Interviewer: What surface does this minibinder cover, and what are the sequences behind it?

Designer: It covers a loop-rich face of spermidine synthase from Myxococcia, where aromatic rings and prolines lie beside charged side chains. The binder presents its opening loop and its first and fourth helices.

Interviewer: The target sequence, possibly a single domain, is: MKPRKVLDETTTPDGSPLVLAIEAGHYMISVGGVPLMSSEMYGSEQAMAHYAHEELAACPGPRVLVGGLGMGFTLRAALDTFGEGAKITVAELMPELVHYNRGELGDLAGRPLEDPRVELFEGDVRRPLEDRRWDVVLMDVDNGPHSFTAKSNGSLYDQRGVERMTDCLDPGGVLVVWSAYPSPGFEERIARTGLSCRTEHVRGRWPIRKGPRHVLTIASRPK

The 94-residue starting binder is: DEDDEFDRRDIESLQQLLRALRDAAQEEGFPLNNFRRLIRMLYRAQKNANIEDFERLKRRLKRLKRQVDDPELRAVIQHLLDRIQDIIDDLEDR

In silico complex, binder last:
Amino acid sequence: MKPRKVLDETTTPDGSPLVLAIEAGHYMISVGGVPLMSSEMYGSEQAMAHYAHEELAACPGPRVLVGGLGMGFTLRAALDTFGEGAKITVAELMPELVHYNRGELGDLAGRPLEDPRVELFEGDVRRPLEDRRWDVVLMDVDNGPHSFTAKSNGSLYDQRGVERMTDCLDPGGVLVVWSAYPSPGFEERIARTGLSCRTEHVRGRWPIRKGPRHVLTIASRPK
Amino acid sequence: DEDDEFDRRDIESLQQLLRALRDAAQEEGFPLNNFRRLIRMLYRAQKNANIEDFERLKRRLKRLKRQVDDPELRAVIQHLLDRIQDIIDDLEDR
Repeated sequence: MKPRKVLDETTTPDGSPLVLAIEAGHYMISVGGVPLMSSEMYGSEQAMAHYAHEELAACPGPRVLVGGLGMGFTLRAALDTFGEGAKITVAELMPELVHYNRGELGDLAGRPLEDPRVELFEGDVRRPLEDRRWDVVLMDVDNGPHSFTAKSNGSLYDQRGVERMTDCLDPGGVLVVWSAYPSPGFEERIARTGLSCRTEHVRGRWPIRKGPRHVLTIASRPK
Repeated sequence: DEDDEFDRRDIESLQQLLRALRDAAQEEGFPLNNFRRLIRMLYRAQKNANIEDFERLKRRLKRLKRQVDDPELRAVIQHLLDRIQDIIDDLEDR
């Protein structure tokens, strides 16, 4: 393994160390010592937008919520998929990720925050989920609904969290949730909403069948 | 070169998942020795980069899955099995 070179060290608002590094030509971001994102593979983010578009009822100019900015790949996938009429809001809680996407990392996903279709919401994704209606919700926060770490976003994916993510969908709307690994409990909570629900297993280099396997939970509201 | 980097990073991701699974299983009272062995087997499989070591790891994980009743833990173990099979398939395609 080639050595990691640290490019920036800072502290998140909750006091956790954040490290931006480069390893083998790819950027990596770690929070609290846990690697959260890498620039090496982003096929699963492209797959999120792909499956959301496949499931979405005909909708010119869809309203799209992207939960989590990361390195911008999910937002870029949404911009590339939903067309020029789309209105896309990205919610990001960590100001450091916004700073990196406006600066050093911006070119990785083609500077998606500069696209005129994009509204940045700097804050907790729960707010736009509660306050607005959406045609598409793409949730890409942390490791998803099942996390073994002590810093999981438990209330985001519990029963009330599922209600937030699904109640905000207009008829014909679609929710896609990214998970590092499966959560039968989360899938059961989605099923209790009455929405149709399925999972797709995708590789990090999607559509190529290479890279780590991840899980997309896809839920749709009938027209 | 890209395949080599992918295999190594996928294995680091598997090691992290195995450690997280160990910690979750410890809270449920399962013995740690099974997980220490799995972690050592994964390290050896990574170092040797051969199909047989990954096949042995799969067999041990299947045995563990049969001993676990918790659906969430079983789903994670199955995910590990699927990812190891992906590595085996990648190695066979070389």

Where do the answers come from?

Designer: Structures and binding changes alike are computed from modelled interfaces, and none is measured. Each mutant is compared with the running best, initially the starting binder.

Interviewer: What happens with Asp10Phe/Leu73Asp?

Designer: Predicted affinity decreases. Asp10, in the first helix, rests against target Pro212, while Leu73, in the fourth, grazes target Phe148. The mutant has no reliable pose, so its contacts are unknown. A charge beside that ring may be unwelcome, but either edit could be responsible.

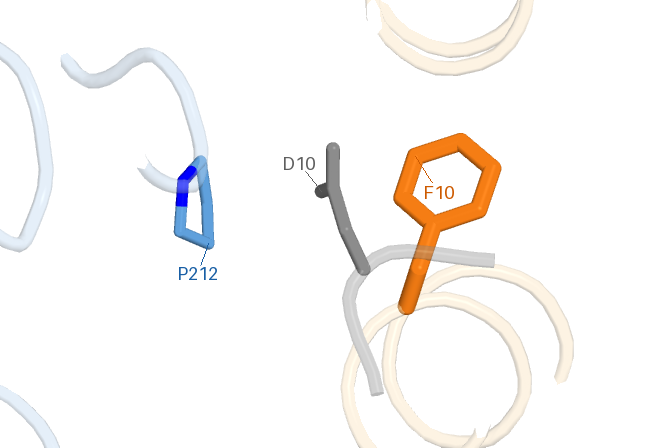
Asp10Phe near target Pro212, with the old side chain gray, the new one orange and target residues blue. Dashes in these pictures mark polar contacts in a single prediction; only those that persist from model to model count as bonds in the text.

Interviewer: And Leu73Ile/Ala75Tyr?

Designer: A predicted loss, with an uncertain placement. Ala75, in the fourth helix, sits against target Pro184, where tyrosine may be too bulky. Isoleucine keeps position 73 nonpolar but changes its shape.

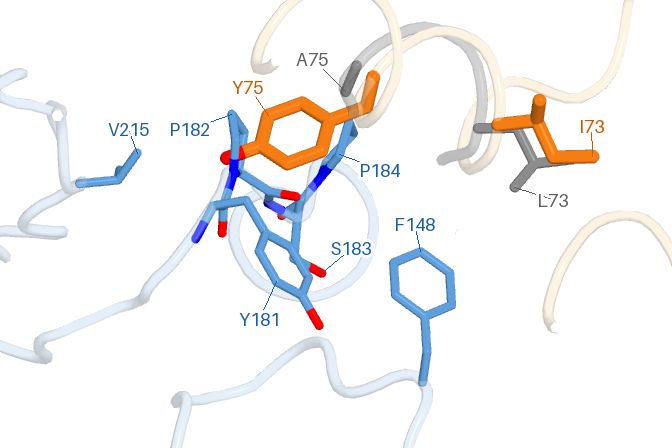
Leu73Ile/Ala75Tyr laid onto the earlier design's pose, near target Phe148 and Pro184.

Interviewer: How does Leu73His/Asp86Glu fare?

Designer: Predicted affinity falls. Asp86, further along the fourth helix, forms salt bridges with target Arg203 and Arg213. Glutamate keeps the charge but reaches further, and histidine makes position 73 more polar. Without a trustworthy pose, neither can be singled out.

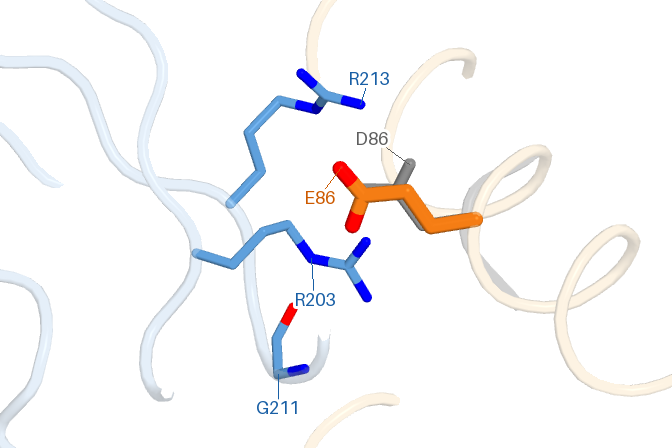
Asp86Glu laid onto the earlier design's pose, near target Arg203 and Arg213.

Interviewer: What about Val76Ala/Asp86Glu?

Designer: This gives a predicted loss, and the pose is unresolved. Val76, in the fourth helix, leans on target Phe148, and alanine would cover less of the ring. Asp86Glu now appears in two losses, though never alone.

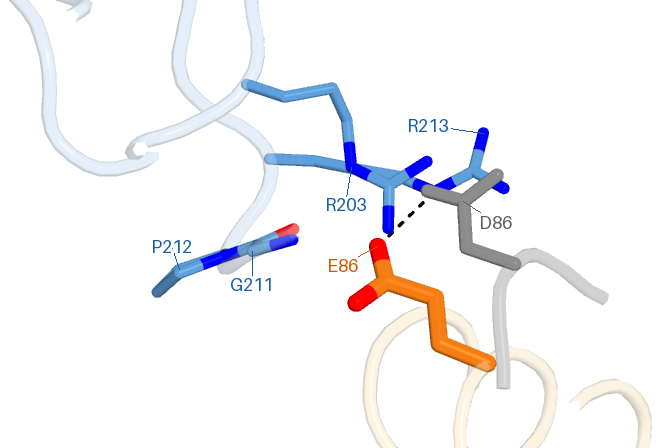
Asp86Glu beside target Arg203 and Arg213.

Interviewer: What does His79Asn/Ile84Gly do?

Designer: It lowers predicted affinity, leaving no dependable pose. His79 nestles against target Tyr181, Pro182 and Arg213 and hydrogen-bonds to the backbone of target Ala180 and Arg213. Asparagine may not reproduce that fit. Ile84 has no lasting target contact, but glycine could weaken the fourth helix, which carries both positions.

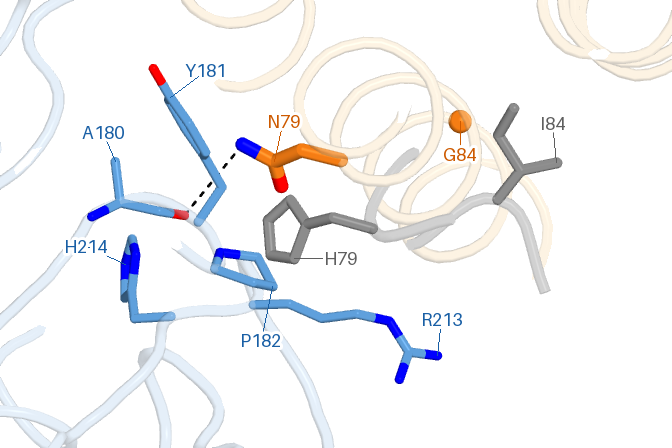
His79Asn/Ile84Gly, with target Ala180, Tyr181, Pro182 and Arg213.

Interviewer: And Arg9Ala/Val76Thr?

Designer: The result is a predicted loss, with the binder's placement in doubt. Alanine cannot keep the salt bridge from first-helix Arg9 to target Glu40. Threonine resembles valine in shape but would bring a hydroxyl toward target Phe148. The two effects cannot be separated.

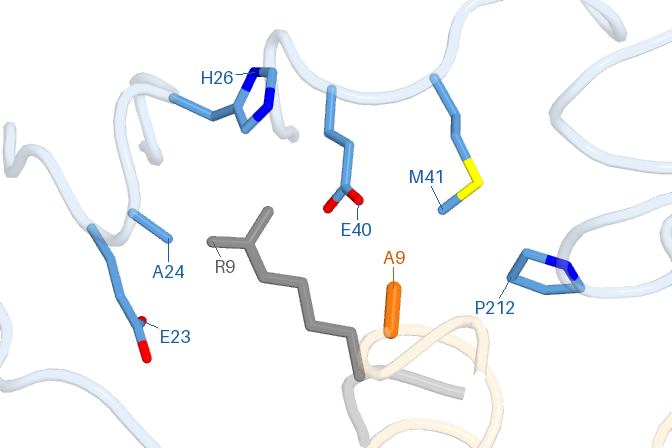
Arg9Ala laid onto the earlier design's pose, near target Glu40 and Met41.

Interviewer: What comes of Glu72Lys/Arg83Gly?

Designer: Predicted affinity is about unchanged. In the fourth helix, Glu72 hydrogen-bonds to target Ser183 and the backbone of target Gly185, whereas lysine only lies against target Pro184. Glycine gives up most of Arg83's contact with target Arg213, and binder Arg9 picks up target Met41. Removing a positive charge near an arginine might offset the lost bonds.

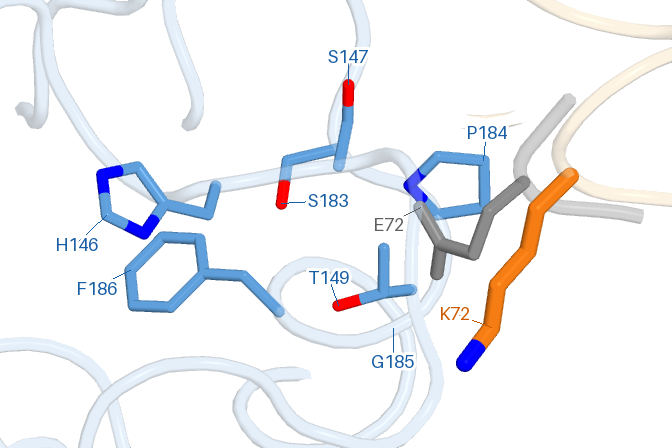
Glu72Lys near target Ser183, Pro184 and Gly185.

Interviewer: And Glu12Leu/Glu72Arg?

Designer: Predicted affinity drops, and no clear pose emerges. Glu12, in the first helix, has no persistent target contact. Since the mutant with lysine at 72 holds level, positive charge there is an incomplete explanation, and the cause stays open.

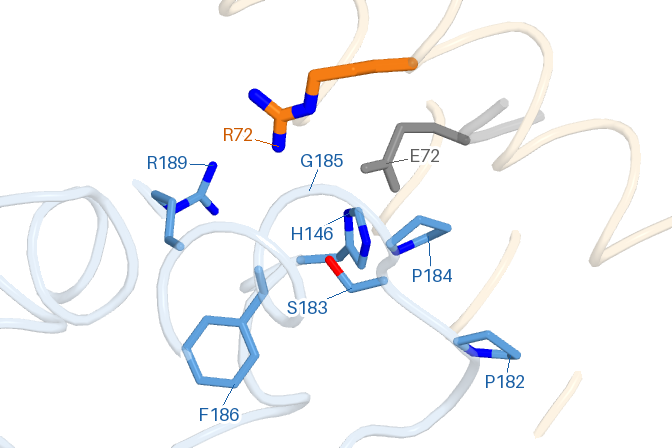
Glu72Arg near target Ser183, Pro184 and Gly185.

Interviewer: What follows from Arg9His/Asp82Glu?

Designer: Little predicted change, though the pose is unreliable. Histidine is unlikely to preserve Arg9's bridge to target Glu40, hinting that the bridge is dispensable. Asp82, in the fourth helix, touches target Arg213, and glutamate retains its charge.

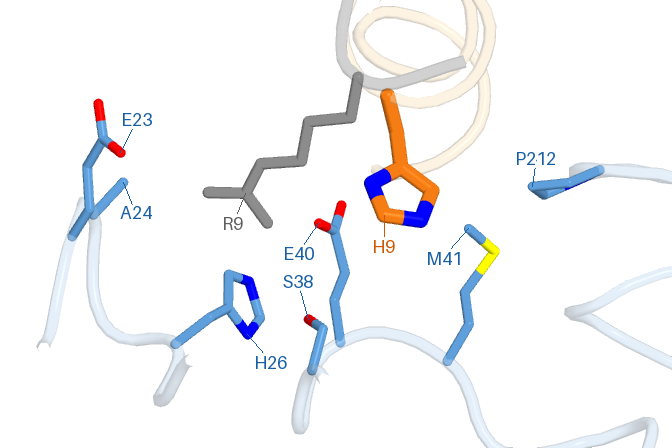
Arg9His near target Glu40 and Met41.

Interviewer: How about Glu5Ala/Arg83Gln?

Designer: A large predicted gain, making this the running best. Glu5, in the opening loop, sits near the like-charged target Glu40, while alanine makes no regular contact. Arg83 lies against target Arg213, and neutral glutamine instead hydrogen-bonds to that residue's backbone. Both edits plausibly relieve repulsion, so neither gets sole credit. The pose also shifts, bringing binder Arg9 against target Met41 and Pro212, and binder Asp10 against target Gly211.

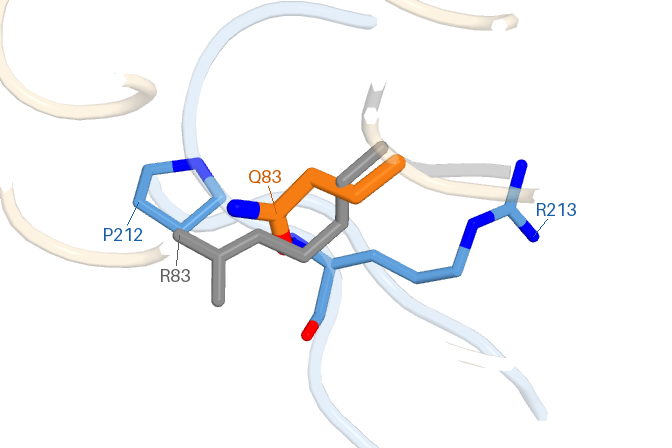
Arg83Gln beside target Pro212 and Arg213.

Interviewer: What does Asp7Leu/Ala24Lys bring?

Designer: Essentially no predicted change. In the shifted pose, loop residue Asp7 bridges to target Arg205 but also lies near target Glu40. Leucine drops both attraction and repulsion, which may cancel. In the first helix, lysine loses Ala24's contact with target Phe148, while binder Phe6 gains one with target Arg205.

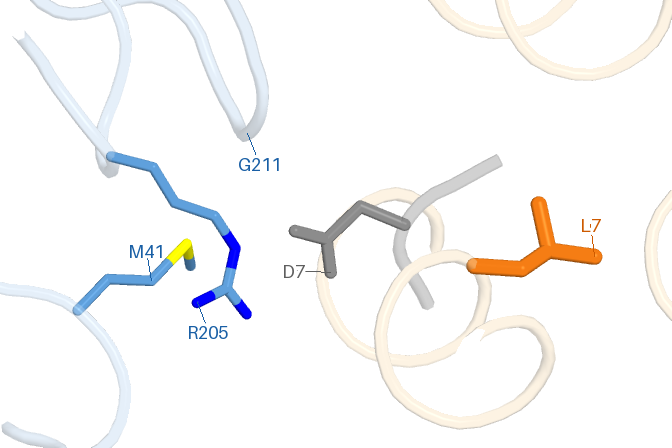
Asp7Leu near target Met41, Arg205 and Gly211.

Interviewer: And Asp7Arg/Arg19Trp?

Designer: Predicted affinity decreases. Arg7 loses the bridge to target Arg205 and may be repelled by it. Position 19, in the first helix, has no stable target contact before or after. Binder Arg9 and Asp10 also leave target Pro212 and Gly211 respectively, and fresh contacts elsewhere apparently fail to compensate.

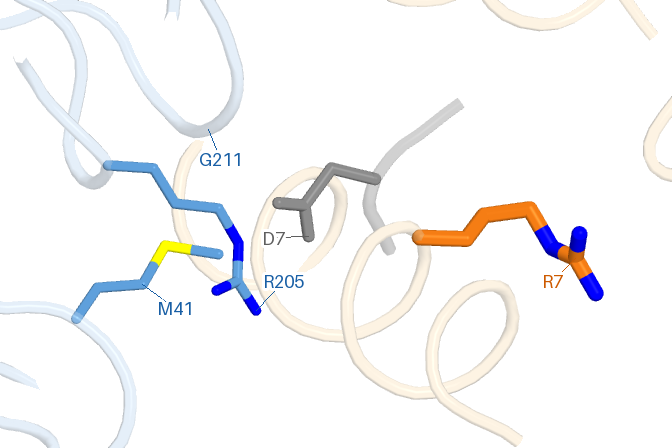
Asp7Arg near target Met41, Arg205 and Gly211.

Interviewer: What is the outcome of Asp10Trp/Gln83Leu?

Designer: A large predicted loss. Leucine touches target Arg213 but cannot make glutamine's hydrogen bond. Tryptophan extends Asp10's contact with target Gly211 to Pro212, yet binder Asp7 loses its salt bridge and Arg9 leaves target Met41 and Pro212. The big ring may displace its neighbours.

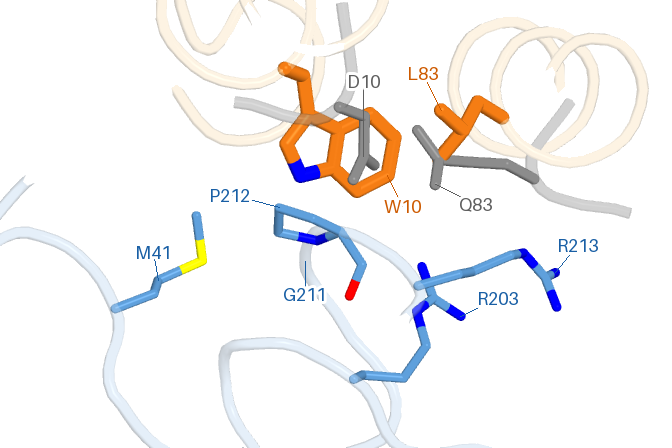
Asp10Trp/Gln83Leu, with target Gly211, Pro212 and Arg213.

Interviewer: And Asp7Ser/Glu72Asp?

Designer: Predicted affinity holds roughly level. Serine gives up the bridge to target Arg205 and only brushes target Glu40 and Met41. The shorter Asp72 keeps its contact with target Pro184 and its bond to target Gly185, but lets go of target Ser183 and Phe148. A new salt bridge from binder Arg8 to target Glu23 may compensate.

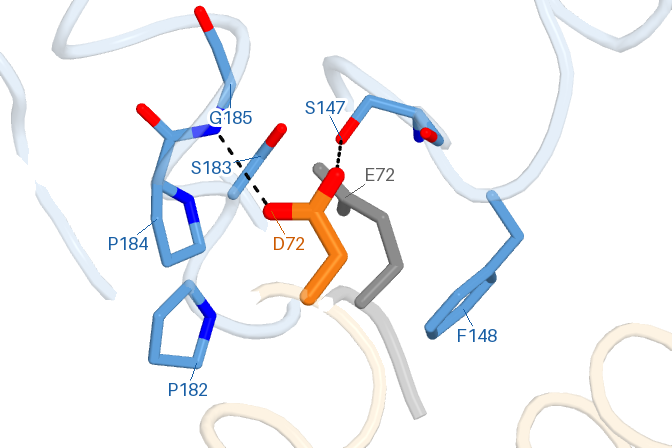
Glu72Asp near target Phe148, Ser183, Pro184 and Gly185.

Interviewer: What about Asp3Val/Ala20Pro?

Designer: There is a predicted loss. Loop position 3 holds no steady contact in either version. Ala20 lies against target Tyr181, and proline keeps that contact and adds target Phe148, so the contacts don't explain the result. Proline may strain the first helix, since it lacks a backbone amide hydrogen.

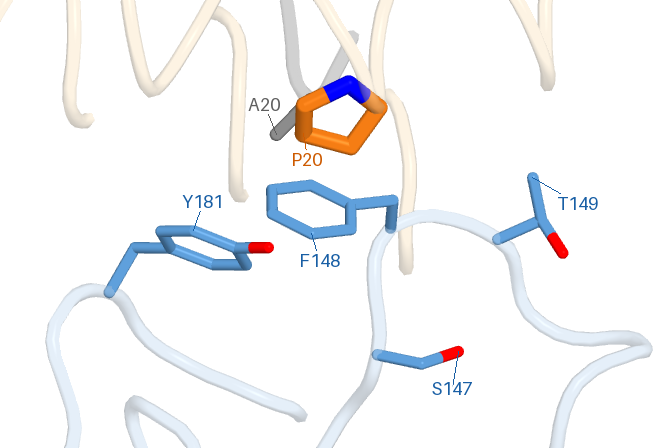
Ala20Pro beside target Phe148 and Tyr181.

Interviewer: How does Arg9Ala/Gln16Tyr do?

Designer: Predicted affinity increases, and this becomes the running best. Gln16, in the first helix, touches target Val34 and bonds to the backbone of target Pro35. Tyrosine keeps Val34, trades that bond for one to target Asn143, and reaches target Tyr181, an aromatic partner that plausibly suits its ring. Ala9 retains target Met41 while releasing target Glu40 and Pro212. Arg9Ala also appears in an earlier loss, so its own effect is unclear.

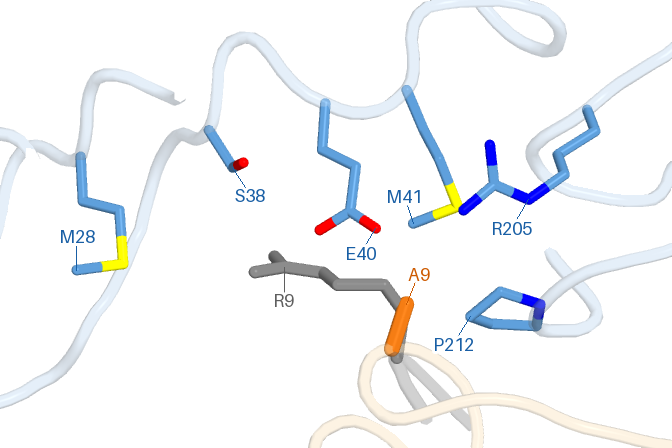
Arg9Ala near target Glu40, Met41 and Pro212.

Interviewer: What happens with Ala75Ile/Gln83Lys?

Designer: Predicted affinity decreases sharply, with no credible pose. Isoleucine may crowd target Pro184. Lysine replaces a glutamine that touches target Pro212 and bonds to target Arg213, and it would restore positive charge beside that arginine.

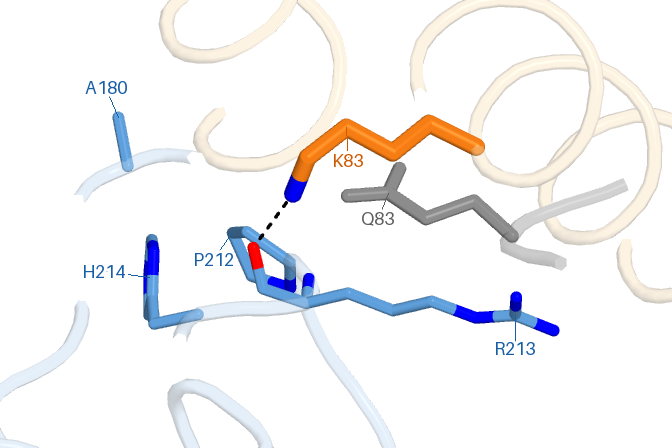
Gln83Lys beside target Pro212 and Arg213.

Interviewer: And Ala75Phe/Asp90Ile?

Designer: It is a large predicted loss. Phenylalanine still meets target Pro184, but isoleucine removes the salt bridge that fourth-helix Asp90 now makes with target Lys210. Binder Glu72 loses its bond to target Ser183 and Asp10 leaves target Gly211, although binder Asp23 reaches target Phe148. Crowding and the missing charge may both contribute.

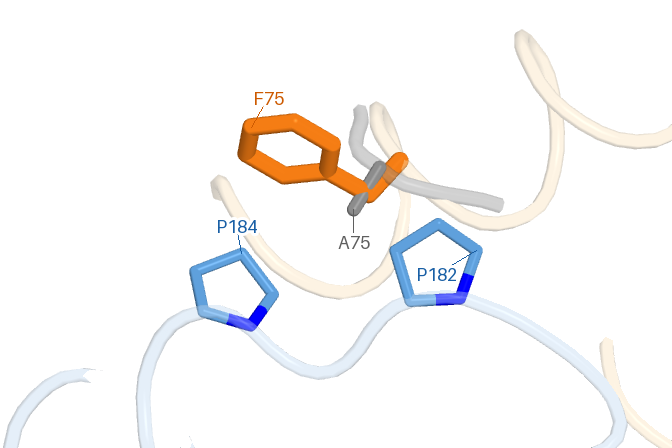
Ala75Phe beside target Pro182 and Pro184.

Interviewer: Which design is best overall?

Designer: The one carrying Glu5Ala/Arg9Ala/Gln16Tyr/Arg83Gln, with a large predicted gain over the start and a confidently modelled interface. Its sequence is: DEDDAFDRADIESLQYLLRALRDAAQEEGFPLNNFRRLIRMLYRAQKNANIEDFERLKRRLKRLKRQVDDPELRAVIQHLLDQIQDIIDDLEDR

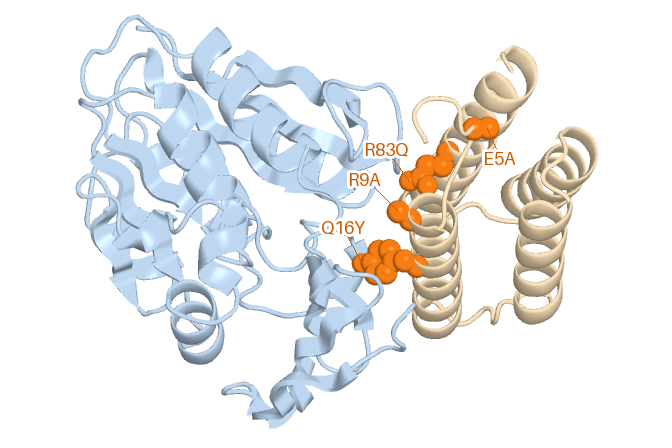
The final complex, with the target pale blue, the binder pale orange and side chains that differ from the start as orange spheres.

Interviewer: What does this target want from a binder?

Designer: Edits come in pairs, so individual preferences are inferences. The predictions favor covering target Tyr181 and Phe148 with aromatic or nonpolar side chains: binder Tyr16, Leu17 and Ala20 on the tyrosine, and Val76 on both. They favor keeping Leu73, a small Ala75 against target Pro184, and His79 and neutral Gln83 bonding to the target backbone. Acidic Asp86 suits target Arg203 and Arg213, as Asp90 suits target Lys210, while uncharged Ala5 avoids a like charge near target Glu40.

Binder positions 7, 9, 24 and 72 tolerate some substitutions. The predictions argue against bulky residues at 10 and 75, lysine or leucine at 83, and proline at 20 within the first helix.